# An antibody Fv against 7,8-dihydroneopterin aldolase

The target is 7,8-dihydroneopterin aldolase from a Verrucomicrobiota bacterium: MDKITIKDLELDAYIGVTAAERSRPQKVLLTLILERDLGEAGRTDTESATTPYDEVVQAVHDVVAERPRKLIEAMALEIAREILYRRMAVAVTVEVKKFSIPKTKYVSVELHRSL

The starting Fv, numbered sequentially along each chain, is: VH: EVQLVESGPSLVKPSQTLSLTCSVTGDSIRFGRWNWIRKFPGNKLEFMGYIHFSESTYYKPSLKSRISITRDTSKNQYFLQLNSVTAEDTATYYCARIGLPPAYETYIMDYWGQGTSVTVSS VL: DIQMTQTTSSLSASLGDGITISCRASQDIGGYLNWYQQKPDGTVKLLIYYASILQSGVPSRFSGSGSGTDYSLTISNLEQEDIATYFCQQGLIIDSTFGGGTKLEIK

Folding the sequences together gives this model.
Amino acid sequence: MDKITIKDLELDAYIGVTAAERSRPQKVLLTLILERDLGEAGRTDTESATTPYDEVVQAVHDVVAERPRKLIEAMALEIAREILYRRMAVAVTVEVKKFSIPKTKYVSVELHRSL
Amino acid sequence: EVQLVESGPSLVKPSQTLSLTCSVTGDSIRFGRWNWIRKFPGNKLEFMGYIHFSESTYYKPSLKSRISITRDTSKNQYFLQLNSVTAEDTATYYCARIGLPPAYETYIMDYWGQGTSVTVSS
Amino acid sequence: DIQMTQTTSSLSASLGDGITISCRASQDIGGYLNWYQQKPDGTVKLLIYYASILQSGVPSRFSGSGSGTDYSLTISNLEQEDIATYFCQQGLIIDSTFGGGTKLEIK
Repeated sequence: MDKITIKDLELDAYIGVTAAERSRPQKVLLTLILERDLGEAGRTDTESATTPYDEVVQAVHDVVAERPRKLIEAMALEIAREILYRRMAVAVTVEVKKFSIPKTKYVSVELHRSL
Repeated sequence: EVQLVESGPSLVKPSQTLSLTCSVTGDSIRFGRWNWIRKFPGNKLEFMGYIHFSESTYYKPSLKSRISITRDTSKNQYFLQLNSVTAEDTATYYCARIGLPPAYETYIMDYWGQGTSVTVSS
Repeated sequence: DIQMTQTTSSLSASLGDGITISCRASQDIGGYLNWYQQKPDGTVKLLIYYASILQSGVPSRFSGSGSGTDYSLTISNLEQEDIATYFCQQGLIIDSTFGGGTKLEIK
């Protein structure tokens, strides 16, 4: 399956297990791999035959901004569901990186969902 | 409690624009997704579209050329405009909130208005 | 698009009986199936979401089951207030679609 990759999209999120942590914004990095057929877009050079990247970024911004969350698992799952729900892909892989754990470069979750 | 109330004309002439208002109390339309659904004679329900808090919209493809959903956050209201109506647009129109219970990954329509009946006739 | 089919358009049953309403999707919808009740006065309520989860405030005599393409709503111990039309709806994709409805009458 052909893939569109949006790598290391930077967002501020209200995320964390404790209420104190959730009360202030934290940087997260999101990587999205959208699976869909890209052949028609490649043959016709037609924007309507693919998923516009700015629409994906806006959809992700909307999900992340709508509410605080305890777990990056929940954030990743809701992003994946939204992309499939809007039919932006037939399958999607979502990785969320969080930078709040001492002595680590990051902690991340990655999950895959399909229609 | 979240309550939604539809308002607007009950009779619209063919070729005119149907304009409806949904007034929301108990929740803020600055957040979430706000939906229009209609029920035709014969009990067929049709999802029409929604507006997201970011003002992005989704419209059912068969309606996309004629439909507009907008909002006024200062009044906590959102609106349906349906252009170039015909007798086939005669229906009861509902507004509804789209919810997402996080534990179950599913979108639901958890609060509905009572509906407003619209007849398209000369 | 995902077509939702309720082959039974109407049912008659007696108070205290149990009934089952069927709904079939044209493709696997992964349990993303909701049930709504529309009373004769037009009022609509969500009953069941994600195939089997009761919405808050819904009596336990309502239950849902199914997976893949085949889903059911069961109402036990029918009461007069259960006179309504029942609709299934897929929540898998944004272009939401409803079944044709099943009207329940109490004889």

All structures and outcomes here come from computation, and none from a laboratory measurement.

## Around target R81 and D62

How does heavy-chain Y107M with light-chain L92Y affect predicted binding? It drops sharply. In the starting design, Y107 in CDR-H3 hydrogen-bonds to target E82 and rests against Y85, while L92 in CDR-L3 touches target L115 and bonds through its backbone to R81. The variant cannot be placed reliably. Methionine lacks tyrosine's hydroxyl, and a ring at 92 may be too bulky, but the two effects cannot be separated.

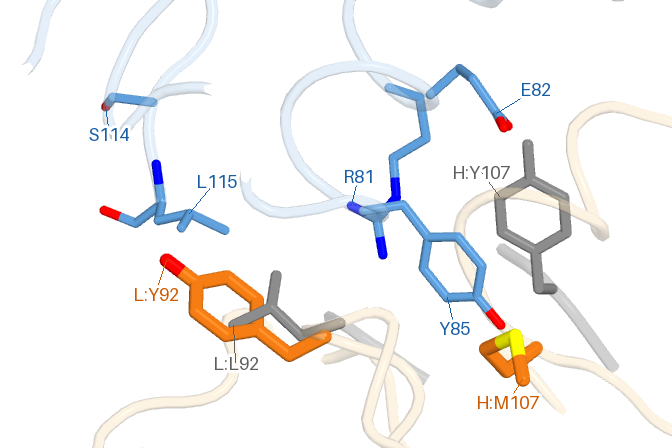
Light-chain L92Y and heavy-chain Y107M are overlaid on the earlier pose near target R81, E82, Y85 and L115, with old side chains gray, new ones orange and target residues blue. Throughout, dashed lines are the polar contacts of just the one model drawn; some don't hold up in repeat predictions, and the text doesn't count them.

Is heavy-chain S56E a predicted upgrade over the starting design? No, it is a large downgrade. This CDR-H2 serine only grazes target D62, and the glutamate variant has no dependable pose. Bringing one carboxylate toward another probably causes repulsion.

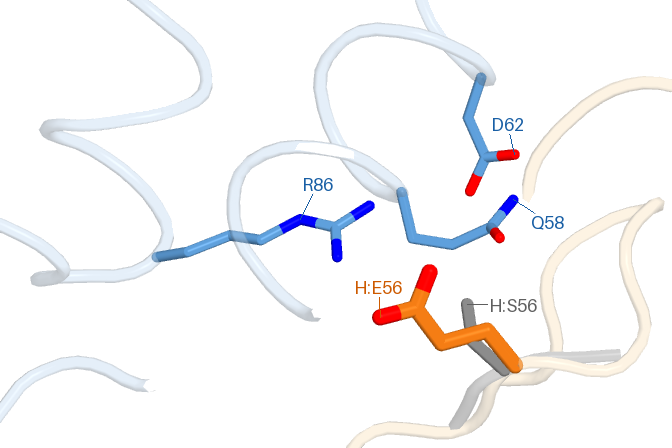
Heavy-chain S56E is overlaid on the earlier pose near target Q58, D62 and R86.

Does modelled binding go up, go down or stay flat after heavy-chain F53A? It goes up, by a lot. The CDR-H2 phenylalanine lies against target D62 and E66, whereas alanine just brushes A65 and E66. Its neighbours gain: heavy-chain F31 meets target R67, R33 forms a salt bridge with E66 and is no longer close to the like-charged R86, and H52 hydrogen-bonds to R86. Heavy-chain G32 loses a backbone bond to E66. Removing the ring seems to let the loops settle better against this acidic helix. This variant becomes the working design.

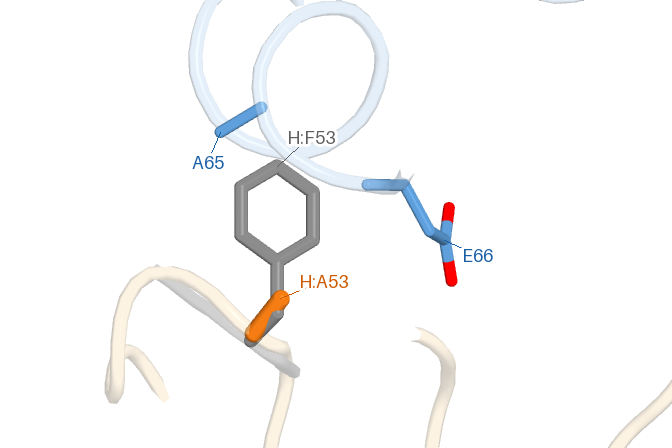
Heavy-chain F53A is shown near target A65 and E66, with the old binder overlaid on the new pose.

## Facing target E66, E82 and R86

Is expected binding increased, decreased or unchanged by heavy-chain H52R? It is decreased. The CDR-H2 histidine touches target D62 and hydrogen-bonds to R86. Arginine keeps the D62 contact and forms salt bridges with E66 and E82, while heavy-chain S56 gains a bond to target Q58. However, the bond to R86 gives way to a close pairing of positive charges, which may outweigh these gains.

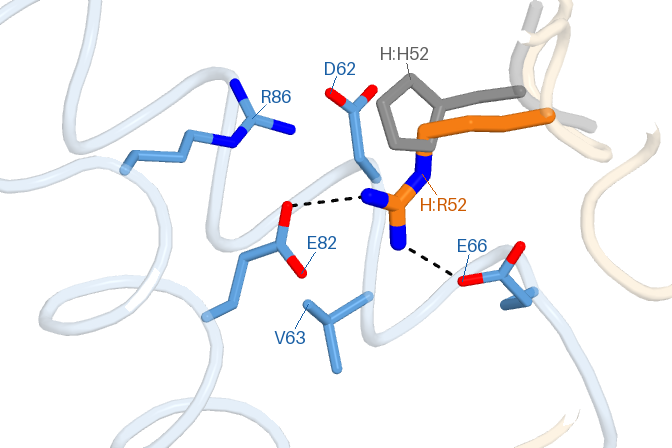
Heavy-chain H52R is shown among target D62, E66, E82 and R86.

What does heavy-chain R33K do to computed affinity? It falls steeply. R33 in CDR-H1 forms salt bridges with target E66 and E82 and also lies against E66. Lysine keeps both bridges but loses that packing. So small a change in contacts hardly explains the fall, though arginine's broad, flat guanidinium may span two carboxylates better than a single amine can.

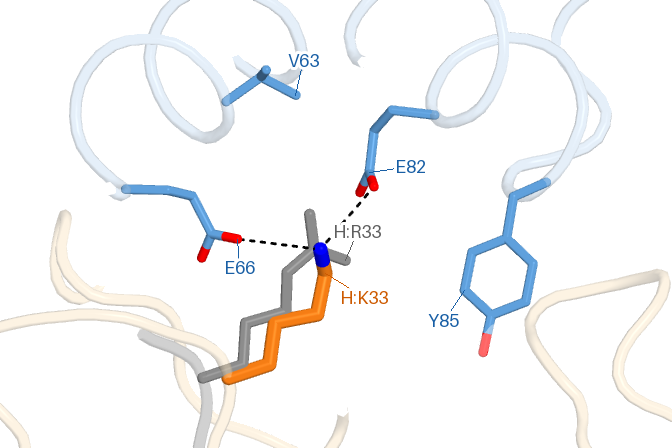
Heavy-chain R33K is shown near target V63, E66, E82 and Y85.

## Around target E82 to R87

Does light-chain I93R count as a predicted upgrade over the working design? No, it is a downgrade. The CDR-L3 isoleucine rests against target R87. Arginine does too, but puts its positive charge beside R87's, so repulsion is the likely cost.

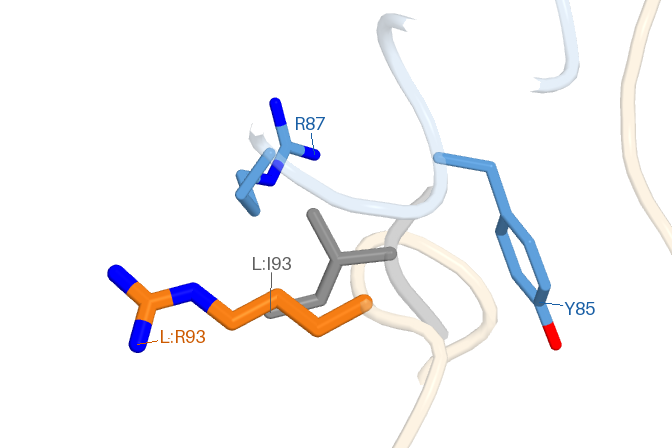
Light-chain I93R is shown beside target Y85 and R87.

Up, down or flat: where does modelled binding go after heavy-chain Y107Q? Down. In the working design, the tyrosine contacts target R81 and Y85 and hydrogen-bonds to E82. Glutamine touches and bonds to Y85 but loses the other two. Heavy-chain L100 also leaves target E78, and E105 loses its backbone bond to R81, suggesting that the ring helps seat CDR-H3.

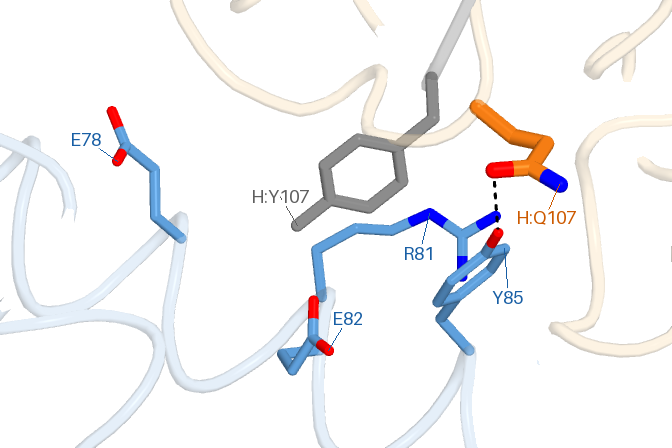
Heavy-chain Y107Q is shown near target E78, R81, E82 and Y85.

Does heavy-chain H52M leave expected binding increased, decreased or unchanged? It is about unchanged. Methionine keeps the contact with target D62 but gives up the bond to R86. Heavy-chain R33 gains a backbone bond to target E66 while coming near R86, and S54 settles against D62. The histidine's hydrogen bond appears dispensable when the replacement is neutral. The working design keeps H52.

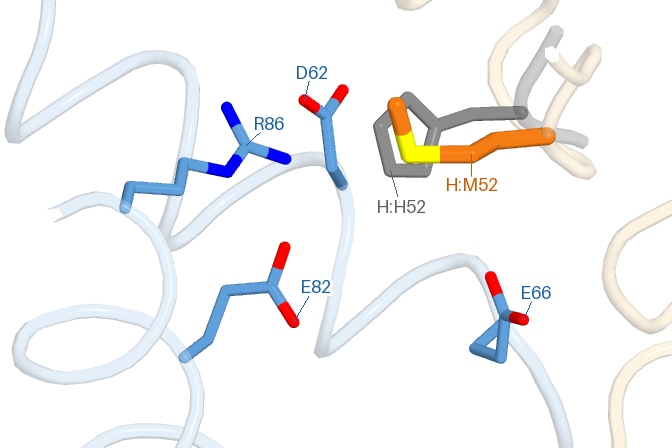
Heavy-chain H52M is shown among target D62, E66, E82 and R86.

How is predicted binding affected by heavy-chain R33A? It is greatly weakened. Alanine cannot form the salt bridges to target E66 and E82, and no trustworthy pose emerges. Taken with the lysine result, this suggests that the site needs arginine's shape as well as its charge.

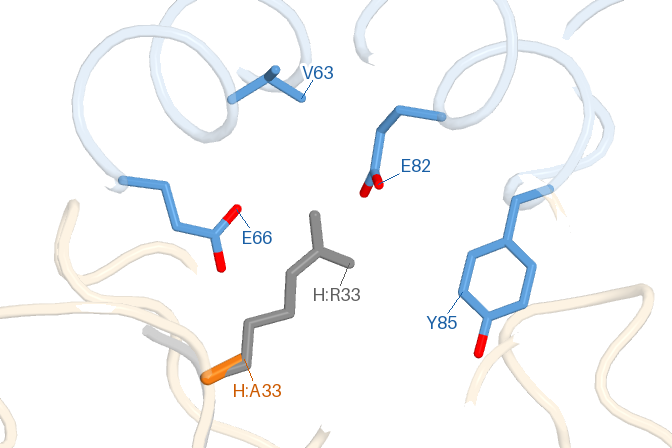
Heavy-chain R33A is overlaid on the earlier pose near target V63, E66, E82 and Y85.

## Along the target helices and at L115

Is heavy-chain S54R/L100F an upgrade in computed affinity? No, it is a sideways move. In CDR-H2, serine's hydrogen bond to target D62 becomes a salt bridge, and the arginine also bonds to Q58 and lies along H61 and A65. In CDR-H3, phenylalanine extends leucine's contact with target E78 to R81, but heavy-chain E105 loses its backbone bond to R81. The added contacts bring no net benefit, and the pair is not carried forward.

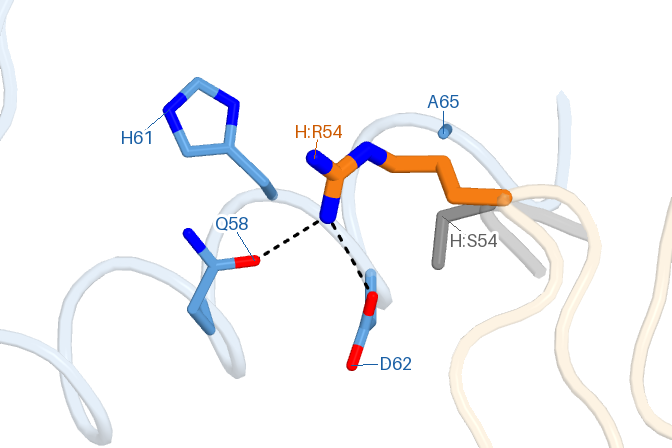
Heavy-chain S54R is shown near target Q58, H61, D62 and A65.

Does modelled binding rise, fall or stay flat with heavy-chain P102L and light-chain G30L? It rises. Neither P102 in CDR-H3 nor G30 in CDR-L1 touches the target consistently. The heavy-chain leucine reaches target A74 and E78, and the light-chain leucine reaches L115. Both plausibly bury more nonpolar surface, though their individual shares are unknown. Both join the working design.

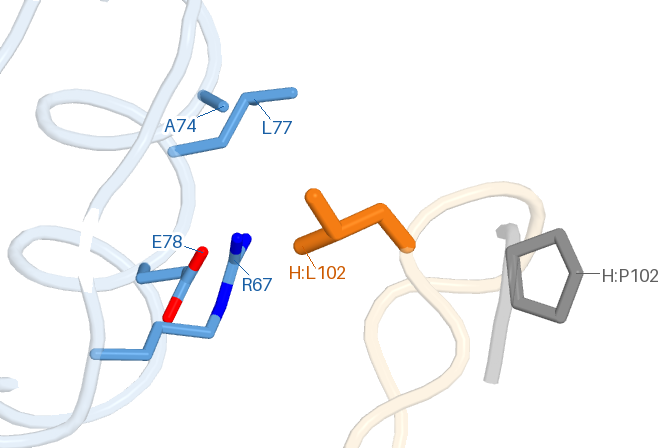
Heavy-chain P102L is shown near target A74, L77 and E78, with the old binder overlaid on the new pose.

Is expected binding increased, decreased or unchanged by heavy-chain L100F alone? It is increased. The ring again covers target R81 as well as E78, a suitable match for arginine's long, flat-ended side chain. This time heavy-chain E105 keeps its bond to R81, and Y107 gains one to the backbone of target E82. S54R may have masked this benefit earlier, but the two added leucines could also account for the difference. The working design takes on L100F.

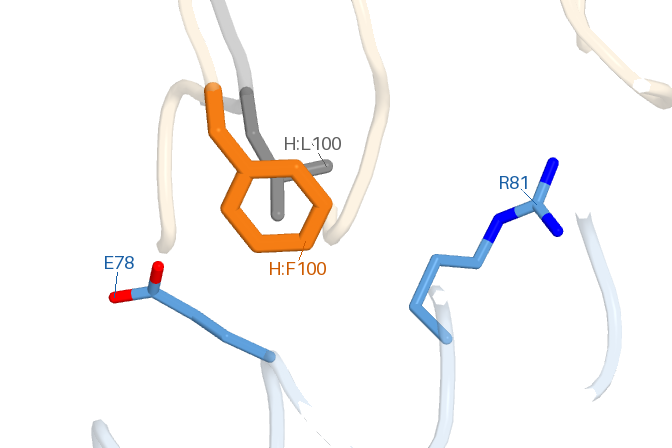
Heavy-chain L100F is shown beside target E78 and R81.

What happens to predicted binding with heavy-chain H52D? It goes down. Aspartate still touches target D62, but loses the bond to R86 and brings negative charge close to D62 and E66. Heavy-chain R33 trades packing on E66 for a backbone bond and nears R86, L102 shifts from target E78 to L77, and Y107 loses its bond to the E82 backbone. With arginine also unfavourable and methionine tolerated, this mixed-charge site seems to prefer a neutral residue.

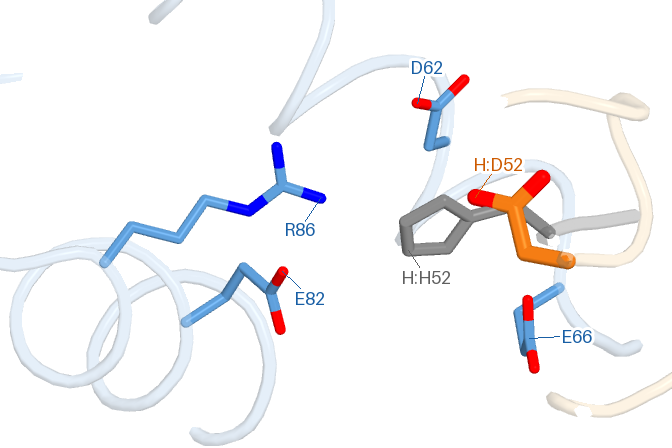
Heavy-chain H52D is shown among target D62, E66, E82 and R86.

Is heavy-chain Y107N a predicted upgrade over the working design? No, it is a large downgrade. Asparagine touches and hydrogen-bonds to target Y85 but loses tyrosine's contact with R81 and both bonds to E82. Heavy-chain E105 now leans on R81, while L102 leaves target A74. Like glutamine, this amide probably lacks the reach and flat surface to replace the ring.

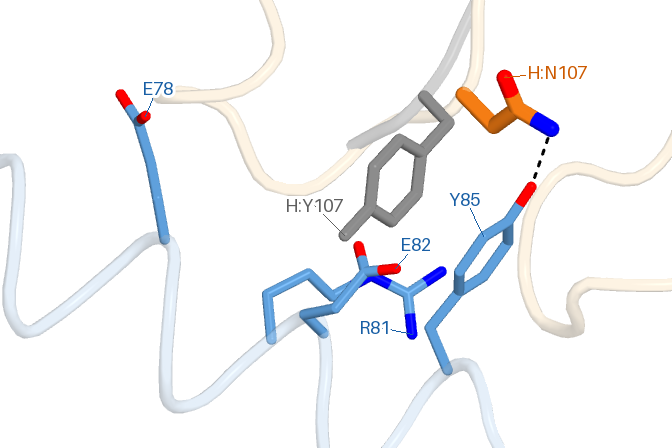
Heavy-chain Y107N is shown near target E78, R81, E82 and Y85.

## The whole interface

The best design carries heavy-chain F53A/L100F/P102L and light-chain G30L, and is predicted to bind far better than the start, with a confidently modelled interface: VH: EVQLVESGPSLVKPSQTLSLTCSVTGDSIRFGRWNWIRKFPGNKLEFMGYIHASESTYYKPSLKSRISITRDTSKNQYFLQLNSVTAEDTATYYCARIGFPLAYETYIMDYWGQGTSVTVSS VL: DIQMTQTTSSLSASLGDGITISCRASQDILGYLNWYQQKPDGTVKLLIYYASILQSGVPSRFSGSGSGTDYSLTISNLEQEDIATYFCQQGLIIDSTFGGGTKLEIK

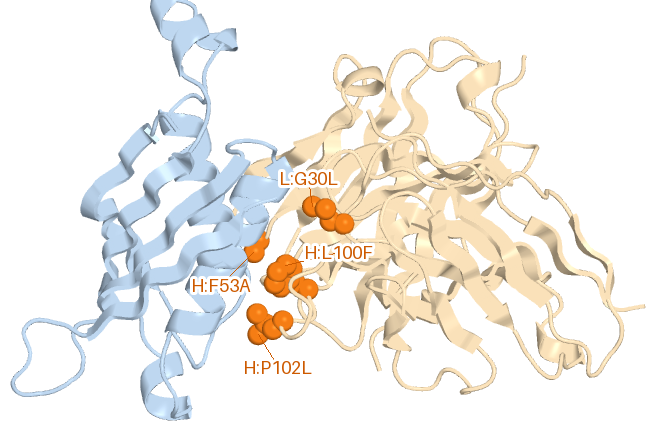
The final complex has the target in pale blue, the binder in pale orange and the side chains that differ from the start as orange spheres.

The predictions favour two heavy-chain anchors: arginine at 33, bridging target E66 and E82, and tyrosine at 107, bonding to E82 and lying against R81 and Y85. Near target D62, they favour a neutral residue at heavy-chain 52, a small one at 53, and the serines at 54 and 56, both of which hydrogen-bond to D62 in the final model.

Hydrophobic side chains are favoured around these anchors: phenylalanine at heavy-chain 100 over target E78 and R81, leucines at heavy-chain 102 and light-chain 30 (tested only together), and isoleucine at light-chain 93 against target R87. Heavy-chain E105 pairs with target R113, and the CDR-L3 backbone bonds to R81 and Y85, though no variant tests these bonds in isolation.

The predictions argue against acids beside target D62, extra positive charge beside R86 or R87, a phenyl ring at heavy-chain 53, and smaller substitutes for either anchor, even when the replacement forms salt bridges or hydrogen bonds of its own.